Nanobody designs against a TubC N-terminal docking domain-containing protein

Target, a TubC N-terminal docking domain-containing protein from a Bacillota bacterium: MVQLNAEDIIRGLKRLKSLAKQDILISSRAPDPELWLKTATARKEKYEALITLVEEHGVQRAYQIALDDYASLVALVPPDSDGSLTYAKGEEQALEIFFKTLGLNGDTLQDARSNRVEVGGA

Starting nanobody, numbered sequentially along the chain: QVQLQESGGGLVQAGGSLRLSCAASGTVSGINAMGWYRQAPGKERELVASIIREGRTYYADSVKGRFTISRDNAKNTVYLQMNSLKPEDTAVYYCAVGYSRSLTKEEFYQYWGQGTQVTVSS

Backbone model:
Amino acid sequence: MVQLNAEDIIRGLKRLKSLAKQDILISSRAPDPELWLKTATARKEKYEALITLVEEHGVQRAYQIALDDYASLVALVPPDSDGSLTYAKGEEQALEIFFKTLGLNGDTLQDARSNRVEVGGA
Amino acid sequence: QVQLQESGGGLVQAGGSLRLSCAASGTVSGINAMGWYRQAPGKERELVASIIREGRTYYADSVKGRFTISRDNAKNTVYLQMNSLKPEDTAVYYCAVGYSRSLTKEEFYQYWGQGTQVTVSS
Repeated sequence: MVQLNAEDIIRGLKRLKSLAKQDILISSRAPDPELWLKTATARKEKYEALITLVEEHGVQRAYQIALDDYASLVALVPPDSDGSLTYAKGEEQALEIFFKTLGLNGDTLQDARSNRVEVGGA
Repeated sequence: QVQLQESGGGLVQAGGSLRLSCAASGTVSGINAMGWYRQAPGKERELVASIIREGRTYYADSVKGRFTISRDNAKNTVYLQMNSLKPEDTAVYYCAVGYSRSLTKEEFYQYWGQGTQVTVSS
């Protein structure tokens, strides 16, 4: 059970958001500027959502919502793309980093990924 | 905090059509699932249709083939095109949005509109 102070989690999320904003600003100089811009934008926006969720609903509820979102990523991505798959990759990156800051181990993340596969294979 | 502005409800004859719109504003970063619920007098609120950022949709069996959900991600706006309306579609229609990709779980829709009345006369 993760037991972290909401204030500390929000501070960490704000730092992660700031780093994502930096990546947006330098994206035009990246080897693949469109990929960098879209994934960094998605990370920034996910961190903003997570800050809001922690502020309004607390760490445990924000975690539950984040896990549900993470488990749904693979099964719900359509083939049509206006950059949606690249954006989703950025969201996945942000969620994985968030879970690591909560102290979640690789087994918890693997269980969430396995739920994606089992839903698709059932 | 997210604010939802619904429009497009009203009175229509059976067999007619209406188009509902819902625009989200405020802390809209990271919004993913958007959907429409409805509640008729004396009945429980039910999910009518929902859509995620990547375009995957859900429809209640009672509206399949008649209703079409769509969204404009740039405007954070979701639409419900309702064709072949029946008196049984009479209800208050609520826009709902959340940060998760969960199409059907009501607890993952964090923000709700005030509702718009749809009345279908015979």

All structures, gains, losses and ties described here were computed rather than measured.

1. The first mutant changed the binder's tyrosine 99 to phenylalanine and leucine 103 to serine, both in CDR3. Tyr99 had rested against target Ala49 and Leu53, while Leu103 had no steady contact. The pair was a predicted improvement and was kept. Phe99 also reached target Thr52, and at target Asp68 a hydrogen bond from binder Ser102 replaced a salt bridge from binder Lys105. Shedding the tyrosine hydroxyl may have suited a largely nonpolar patch, but neither change was tested alone.

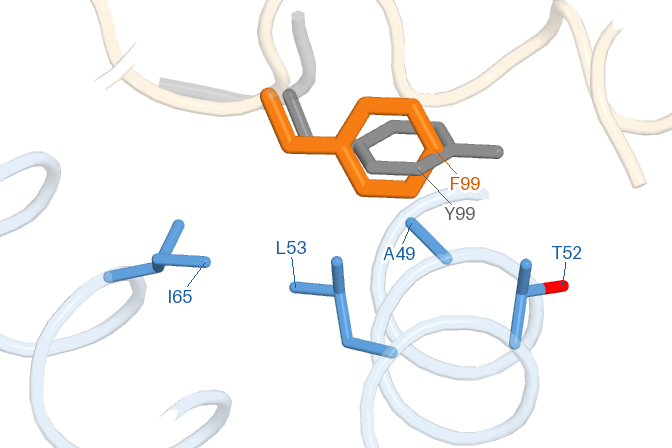
Tyrosine 99 to phenylalanine, with the old side chain gray, the new one orange and target Ala49, Thr52, Leu53 and Ile65 blue. In every panel, a dashed line is a polar contact in that particular model; a bond that most other predictions lack is treated as absent in the text.

2. This mutant changed arginine 101 to histidine in CDR3. Arg101 had formed salt bridges with target Asp69 and Glu91, touched Leu73 and Leu76, and sat near the like-charged Lys46. Computed binding showed a gain over the best design so far, and the change was kept. His101 hydrogen-bonded to target Asp69 through both backbone and side chain, and binder Asn32 gained a hydrogen bond to target Glu91. A compact polar ring probably fitted here better than a long cation.

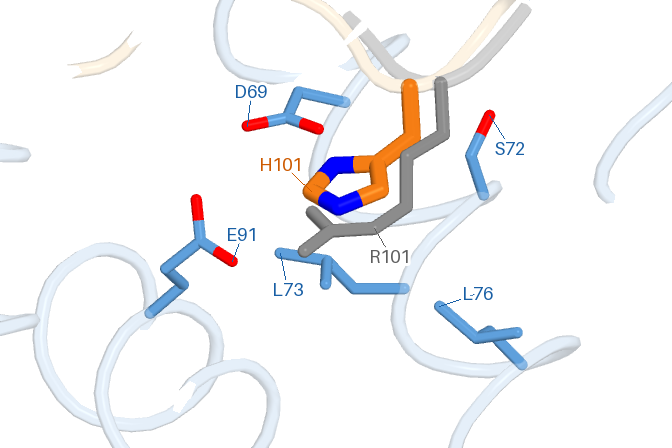
Arginine 101 to histidine, with target Asp69, Leu73, Leu76 and Glu91.

3. The next changes were phenylalanine 99 to histidine and phenylalanine 108 to glutamate, both in CDR3. Phe99 had touched target Ala49, Thr52 and Leu53, and Phe108 target Arg61, Ile65 and Asp68. Predicted affinity fell, and the mutant was dropped. His99 put a polar ring against target Ala49 and Leu53, while Glu108 lost target Ile65 and brought negative charge beside Asp68. Either mismatch could have been responsible.

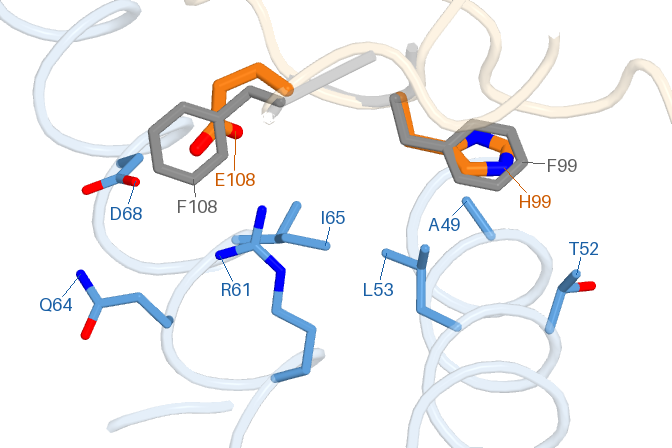
Phenylalanine 99 to histidine and phenylalanine 108 to glutamate, with target Ala49, Leu53, Ile65 and Asp68.

4. This mutant changed valine 28 to isoleucine and isoleucine 31 to phenylalanine, at CDR1 positions with no steady contact. It was a likely improvement in the modelling, and both changes were carried forward. Ile28 stayed off the target, but Phe31 reached target Ala49 and Leu53. Binder Gly30 gained a backbone hydrogen bond to target Lys46, and binder Phe99 added target Lys46 and Leu50. Fuller coverage of this helix may have helped, though the two changes were not separated.

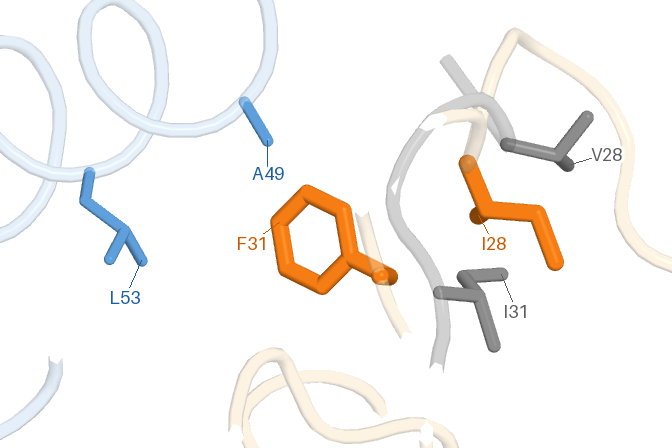
Valine 28 to isoleucine and isoleucine 31 to phenylalanine, with target Ala49 and Leu53.

5. The changes were arginine 53 to serine in CDR2 and tyrosine 111 to valine in CDR3. Arg53 had leaned on target Tyr87, and Tyr111 had hydrogen-bonded to target Glu56. Modelled binding showed a large loss against the best design so far, which stood. Neither new residue held a steady contact, probably for lack of reach, and the binder's CDR3 also lost hydrogen bonds to target Arg61, Asp68 and Asp69.

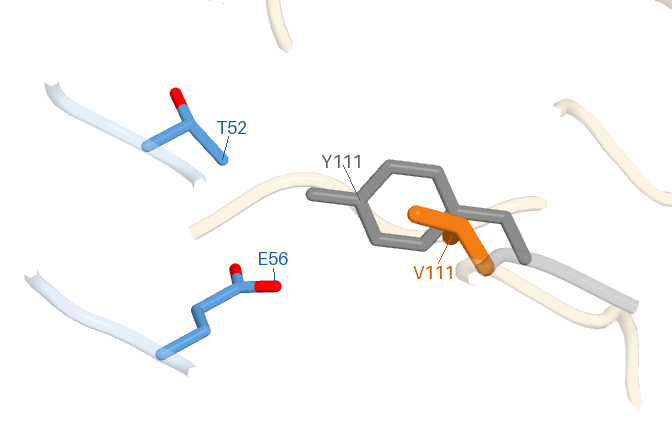
Tyrosine 111 to valine, with target Thr52 and Glu56.

6. This mutant returned the binder's phenylalanine 31 to isoleucine and histidine 101 to arginine. Phe31 had touched target Ala49 and Leu53, and His101 target Asp69, Leu73 and Leu76. Computed affinity fell, and neither change was kept. Arg101 regained its salt bridges, but Ile31 left the interface and the hydrogen bond to target Lys46 disappeared. The charge pairs apparently did not make up for a poorer fit.

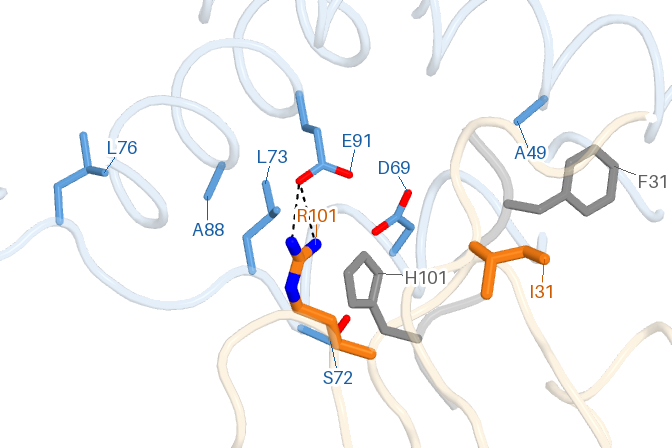
Phenylalanine 31 to isoleucine and histidine 101 to arginine, with target Ala49, Asp69 and Glu91.

7. Next came serine 29 to tyrosine in CDR1 and isoleucine 52 to tyrosine in CDR2. Ser29 had touched target Glu45, and Ile52 target Leu76. The pair was predicted to be a major setback and was discarded. Tyr29 stayed against target Glu45 without adding partners, Tyr52 made no steady contact, and binder Phe108 lost target Ile65. The bulkier rings may have shifted how the loops sat.

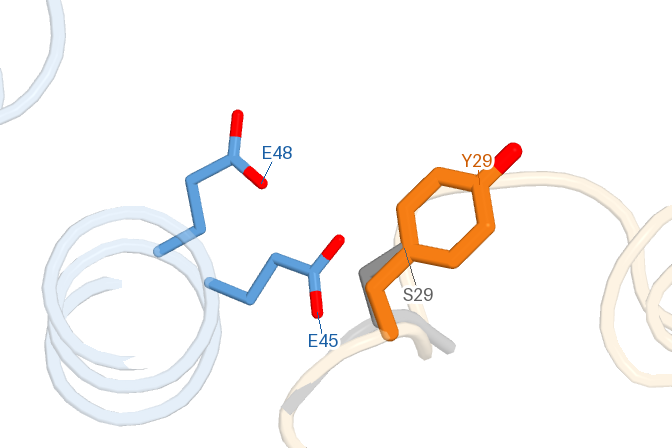
Serine 29 to tyrosine, with target Glu45 and Glu48.

8. This mutant changed glutamate 54 to tyrosine in CDR2 and serine 102 to glycine in CDR3. Glu54 had touched target Leu76 near the like-charged Glu91, and Ser102 had hydrogen-bonded to target Asp68 and Ser72. Predicted binding showed a loss, so the best design so far stood. Tyr54 spread over target Leu76, Ser84, Tyr87 and Ala88 and hydrogen-bonded to Glu91, while Gly102 only grazed target Ser72. Losing the serine's bonds, or loosening the loop, may have outweighed the added contacts.

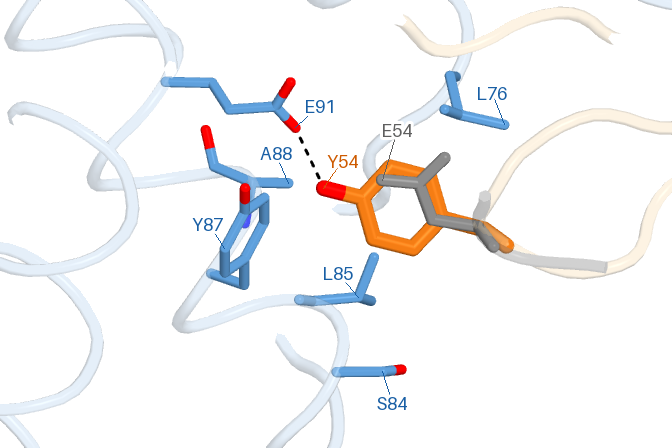
Glutamate 54 to tyrosine, with target Leu76, Ser84, Tyr87, Ala88 and Glu91.

9. The changes were serine 29 to isoleucine in CDR1 and glutamine 110 to alanine in CDR3. Ser29 had met target Glu45, and Gln110 had lain against target Leu53 and His57. Modelled affinity fell sharply, and the mutant was dropped. Both new residues merely brushed those partners, and binder Phe31 lost target Leu53. Thinner coverage of that helix was a plausible cause.

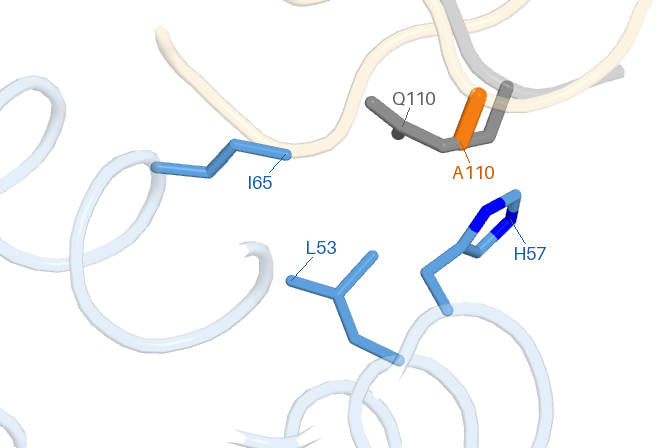
Glutamine 110 to alanine, with target Leu53, His57 and Ile65.

10. In CDR3, this mutant changed phenylalanine 99 to valine and histidine 101 to leucine. Phe99 had nestled among target Lys46, Ala49, Leu50, Leu53, Ile65, Ala66 and Asp69, and His101 had hydrogen-bonded to target Asp69. The pair was a large predicted setback and was not kept. Val99 reached only target Leu53, while Leu101 touched target Ser72, Leu73 and Leu76 but lost the Asp69 bonds. An underfilled pocket and a missing polar anchor could both have contributed.

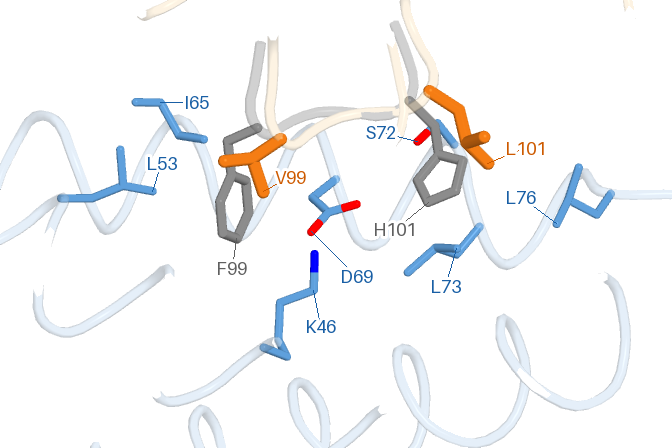
Phenylalanine 99 to valine and histidine 101 to leucine, with target Leu53, Ile65, Asp69 and Leu73.

11. The changes were phenylalanine 31 to leucine in CDR1 and phenylalanine 108 to methionine in CDR3. Phe31 had touched target Ala49 and Leu53, and Phe108 target Ile65 and Asp68. Computed binding was about level with the best design so far, which was retained. Met108 kept the same partners, suggesting that another large nonpolar side chain could serve. Leu31 had no steady contact, but binder Ser29 regained a hydrogen bond to target Glu48, perhaps partly compensating.

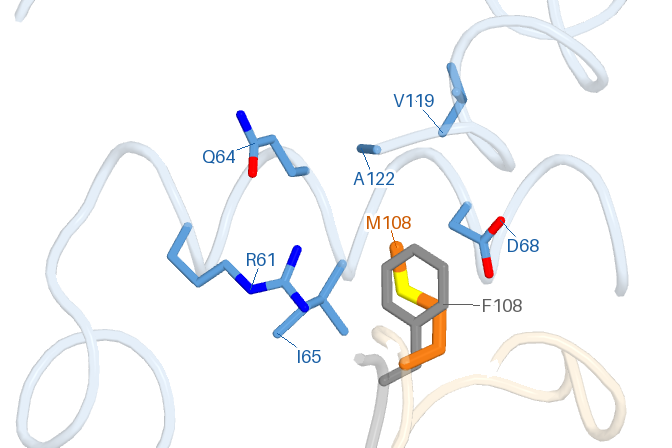
Phenylalanine 108 to methionine, with target Arg61, Gln64, Ile65 and Asp68.

12. This mutant changed arginine 53 to lysine in CDR2 and phenylalanine 99 to valine in CDR3. Arg53 had touched target Tyr87, and Phe99 had filled the pocket around target Leu50 and Ala66. Predicted affinity fell, and both changes were discarded. Lys53 kept target Tyr87 and added a hydrogen bond to it, whereas Val99 reached only target Ala49, Leu53 and Ile65. The smaller side chain at 99 seemed the likelier cause.

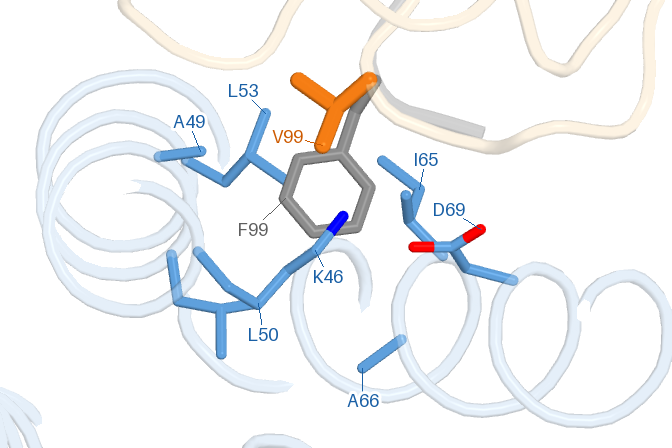
Phenylalanine 99 to valine, with target Ala49, Leu50, Leu53, Ile65 and Ala66.

13. The next mutant returned histidine 101 to arginine and serine 103 to leucine in CDR3. His101 had engaged target Asp69, Leu73 and Leu76, while Ser103 had no steady partner. This was a severe setback in the modelling and was dropped. Arg101 formed salt bridges with target Asp69 and Glu91, but binder Ser100 and Ser102 lost hydrogen bonds to target Asp69 and Ser72, respectively. Leu103 stayed off the target, so the contacts did not fully explain the size of the loss.

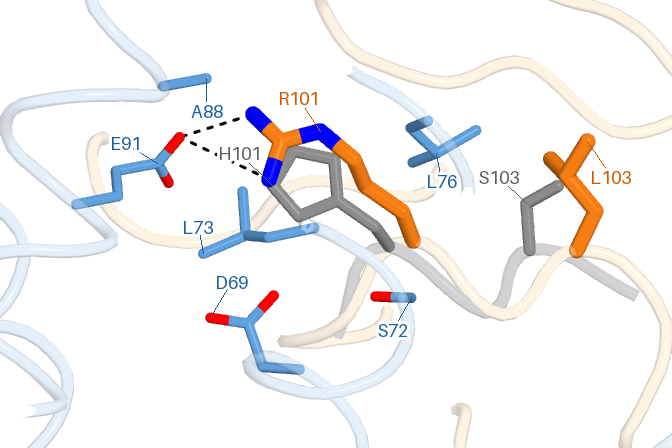
Histidine 101 to arginine and serine 103 to leucine, with target Asp69, Ser72 and Glu91.

14. The changes were isoleucine 28 to proline in CDR1 and histidine 101 to arginine in CDR3. Ile28 had lacked steady contacts, and His101 had met target Asp69, Leu73 and Leu76. Modelled binding showed a loss, leaving the best design so far in place. Pro28 reached target Glu48 and Ala49, while Arg101 made its salt bridges but left both leucines. Arginine again seemed the poorer fit, although proline may also have strained its loop.

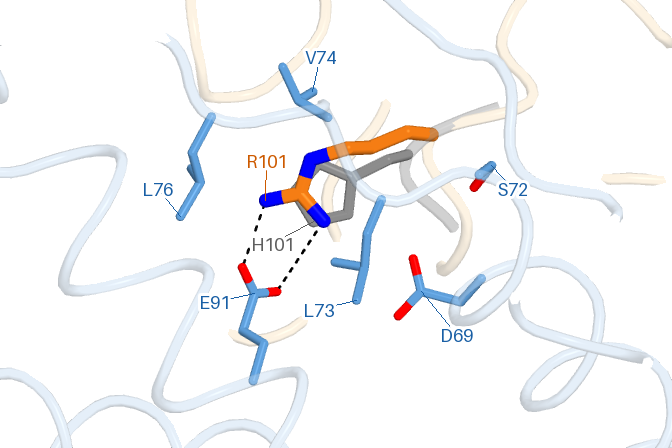
Histidine 101 to arginine, with target Asp69, Leu73, Leu76 and Glu91.

15. This mutant changed asparagine 32 to leucine in CDR1 and tyrosine 109 to leucine in CDR3. Asn32 had hydrogen-bonded to target Glu91, and Tyr109 had no steady contact. Computed affinity fell steeply, and neither change was kept. Leu32 traded that bond for contact with target Tyr87, and Leu109 stayed off the target. The lost bond may have mattered, as may any support Tyr109 gave its own loop.

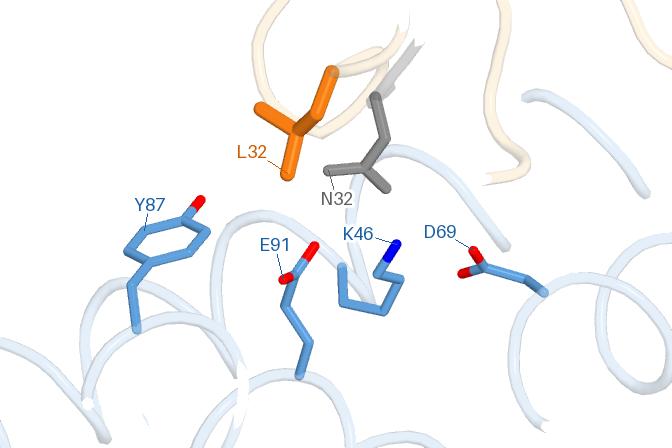
Asparagine 32 to leucine, with target Lys46, Asp69, Tyr87 and Glu91.

The best design overall was mutant 4, predicted to bind far better than the start, with Ile28, Phe31, Phe99, His101 and Ser103 as its new residues: QVQLQESGGGLVQAGGSLRLSCAASGTISGFNAMGWYRQAPGKERELVASIIREGRTYYADSVKGRFTISRDNAKNTVYLQMNSLKPEDTAVYYCAVGFSHSSTKEEFYQYWGQGTQVTVSS

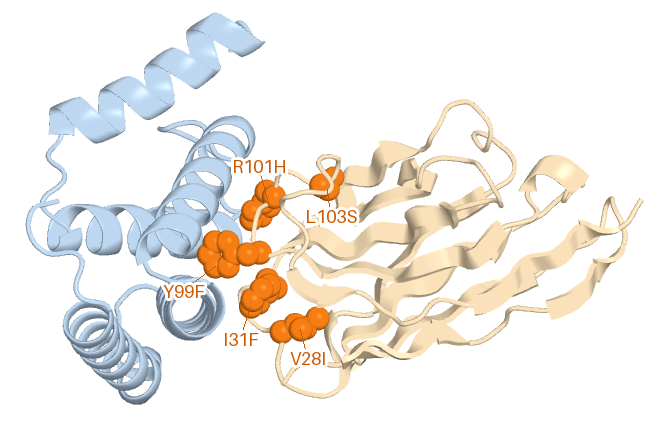
The final complex, with the target pale blue, the binder pale orange and side chains that differ from the start as orange spheres.

The predictions favored an interface carried mainly by CDR3. Binder position 99 suited a large nonpolar ring among target Ala49, Leu50, Leu53 and Ile65. Position 101 suited a compact hydrogen-bonding side chain at target Asp69, and histidine there was the only change tested alone. Binder Ser100 and Ser102 supplied hydrogen bonds around target Asp68, while a large nonpolar residue at 108 covered target Ile65. At the edges, the favored binder kept Asn32, Ile52, Arg53, Gln110 and Tyr111 against target Glu91, Leu76, Tyr87, His57 and Glu56, respectively. Binder Phe31 added coverage but did not appear essential.

With the caution that these changes came in pairs, the predictions argued against small or polar residues at 99, acid at 108, glycine at 102, tyrosines at 29 and 52, and short side chains at 110 and 111. They also disfavored arginine at 101, despite its salt bridges to the target.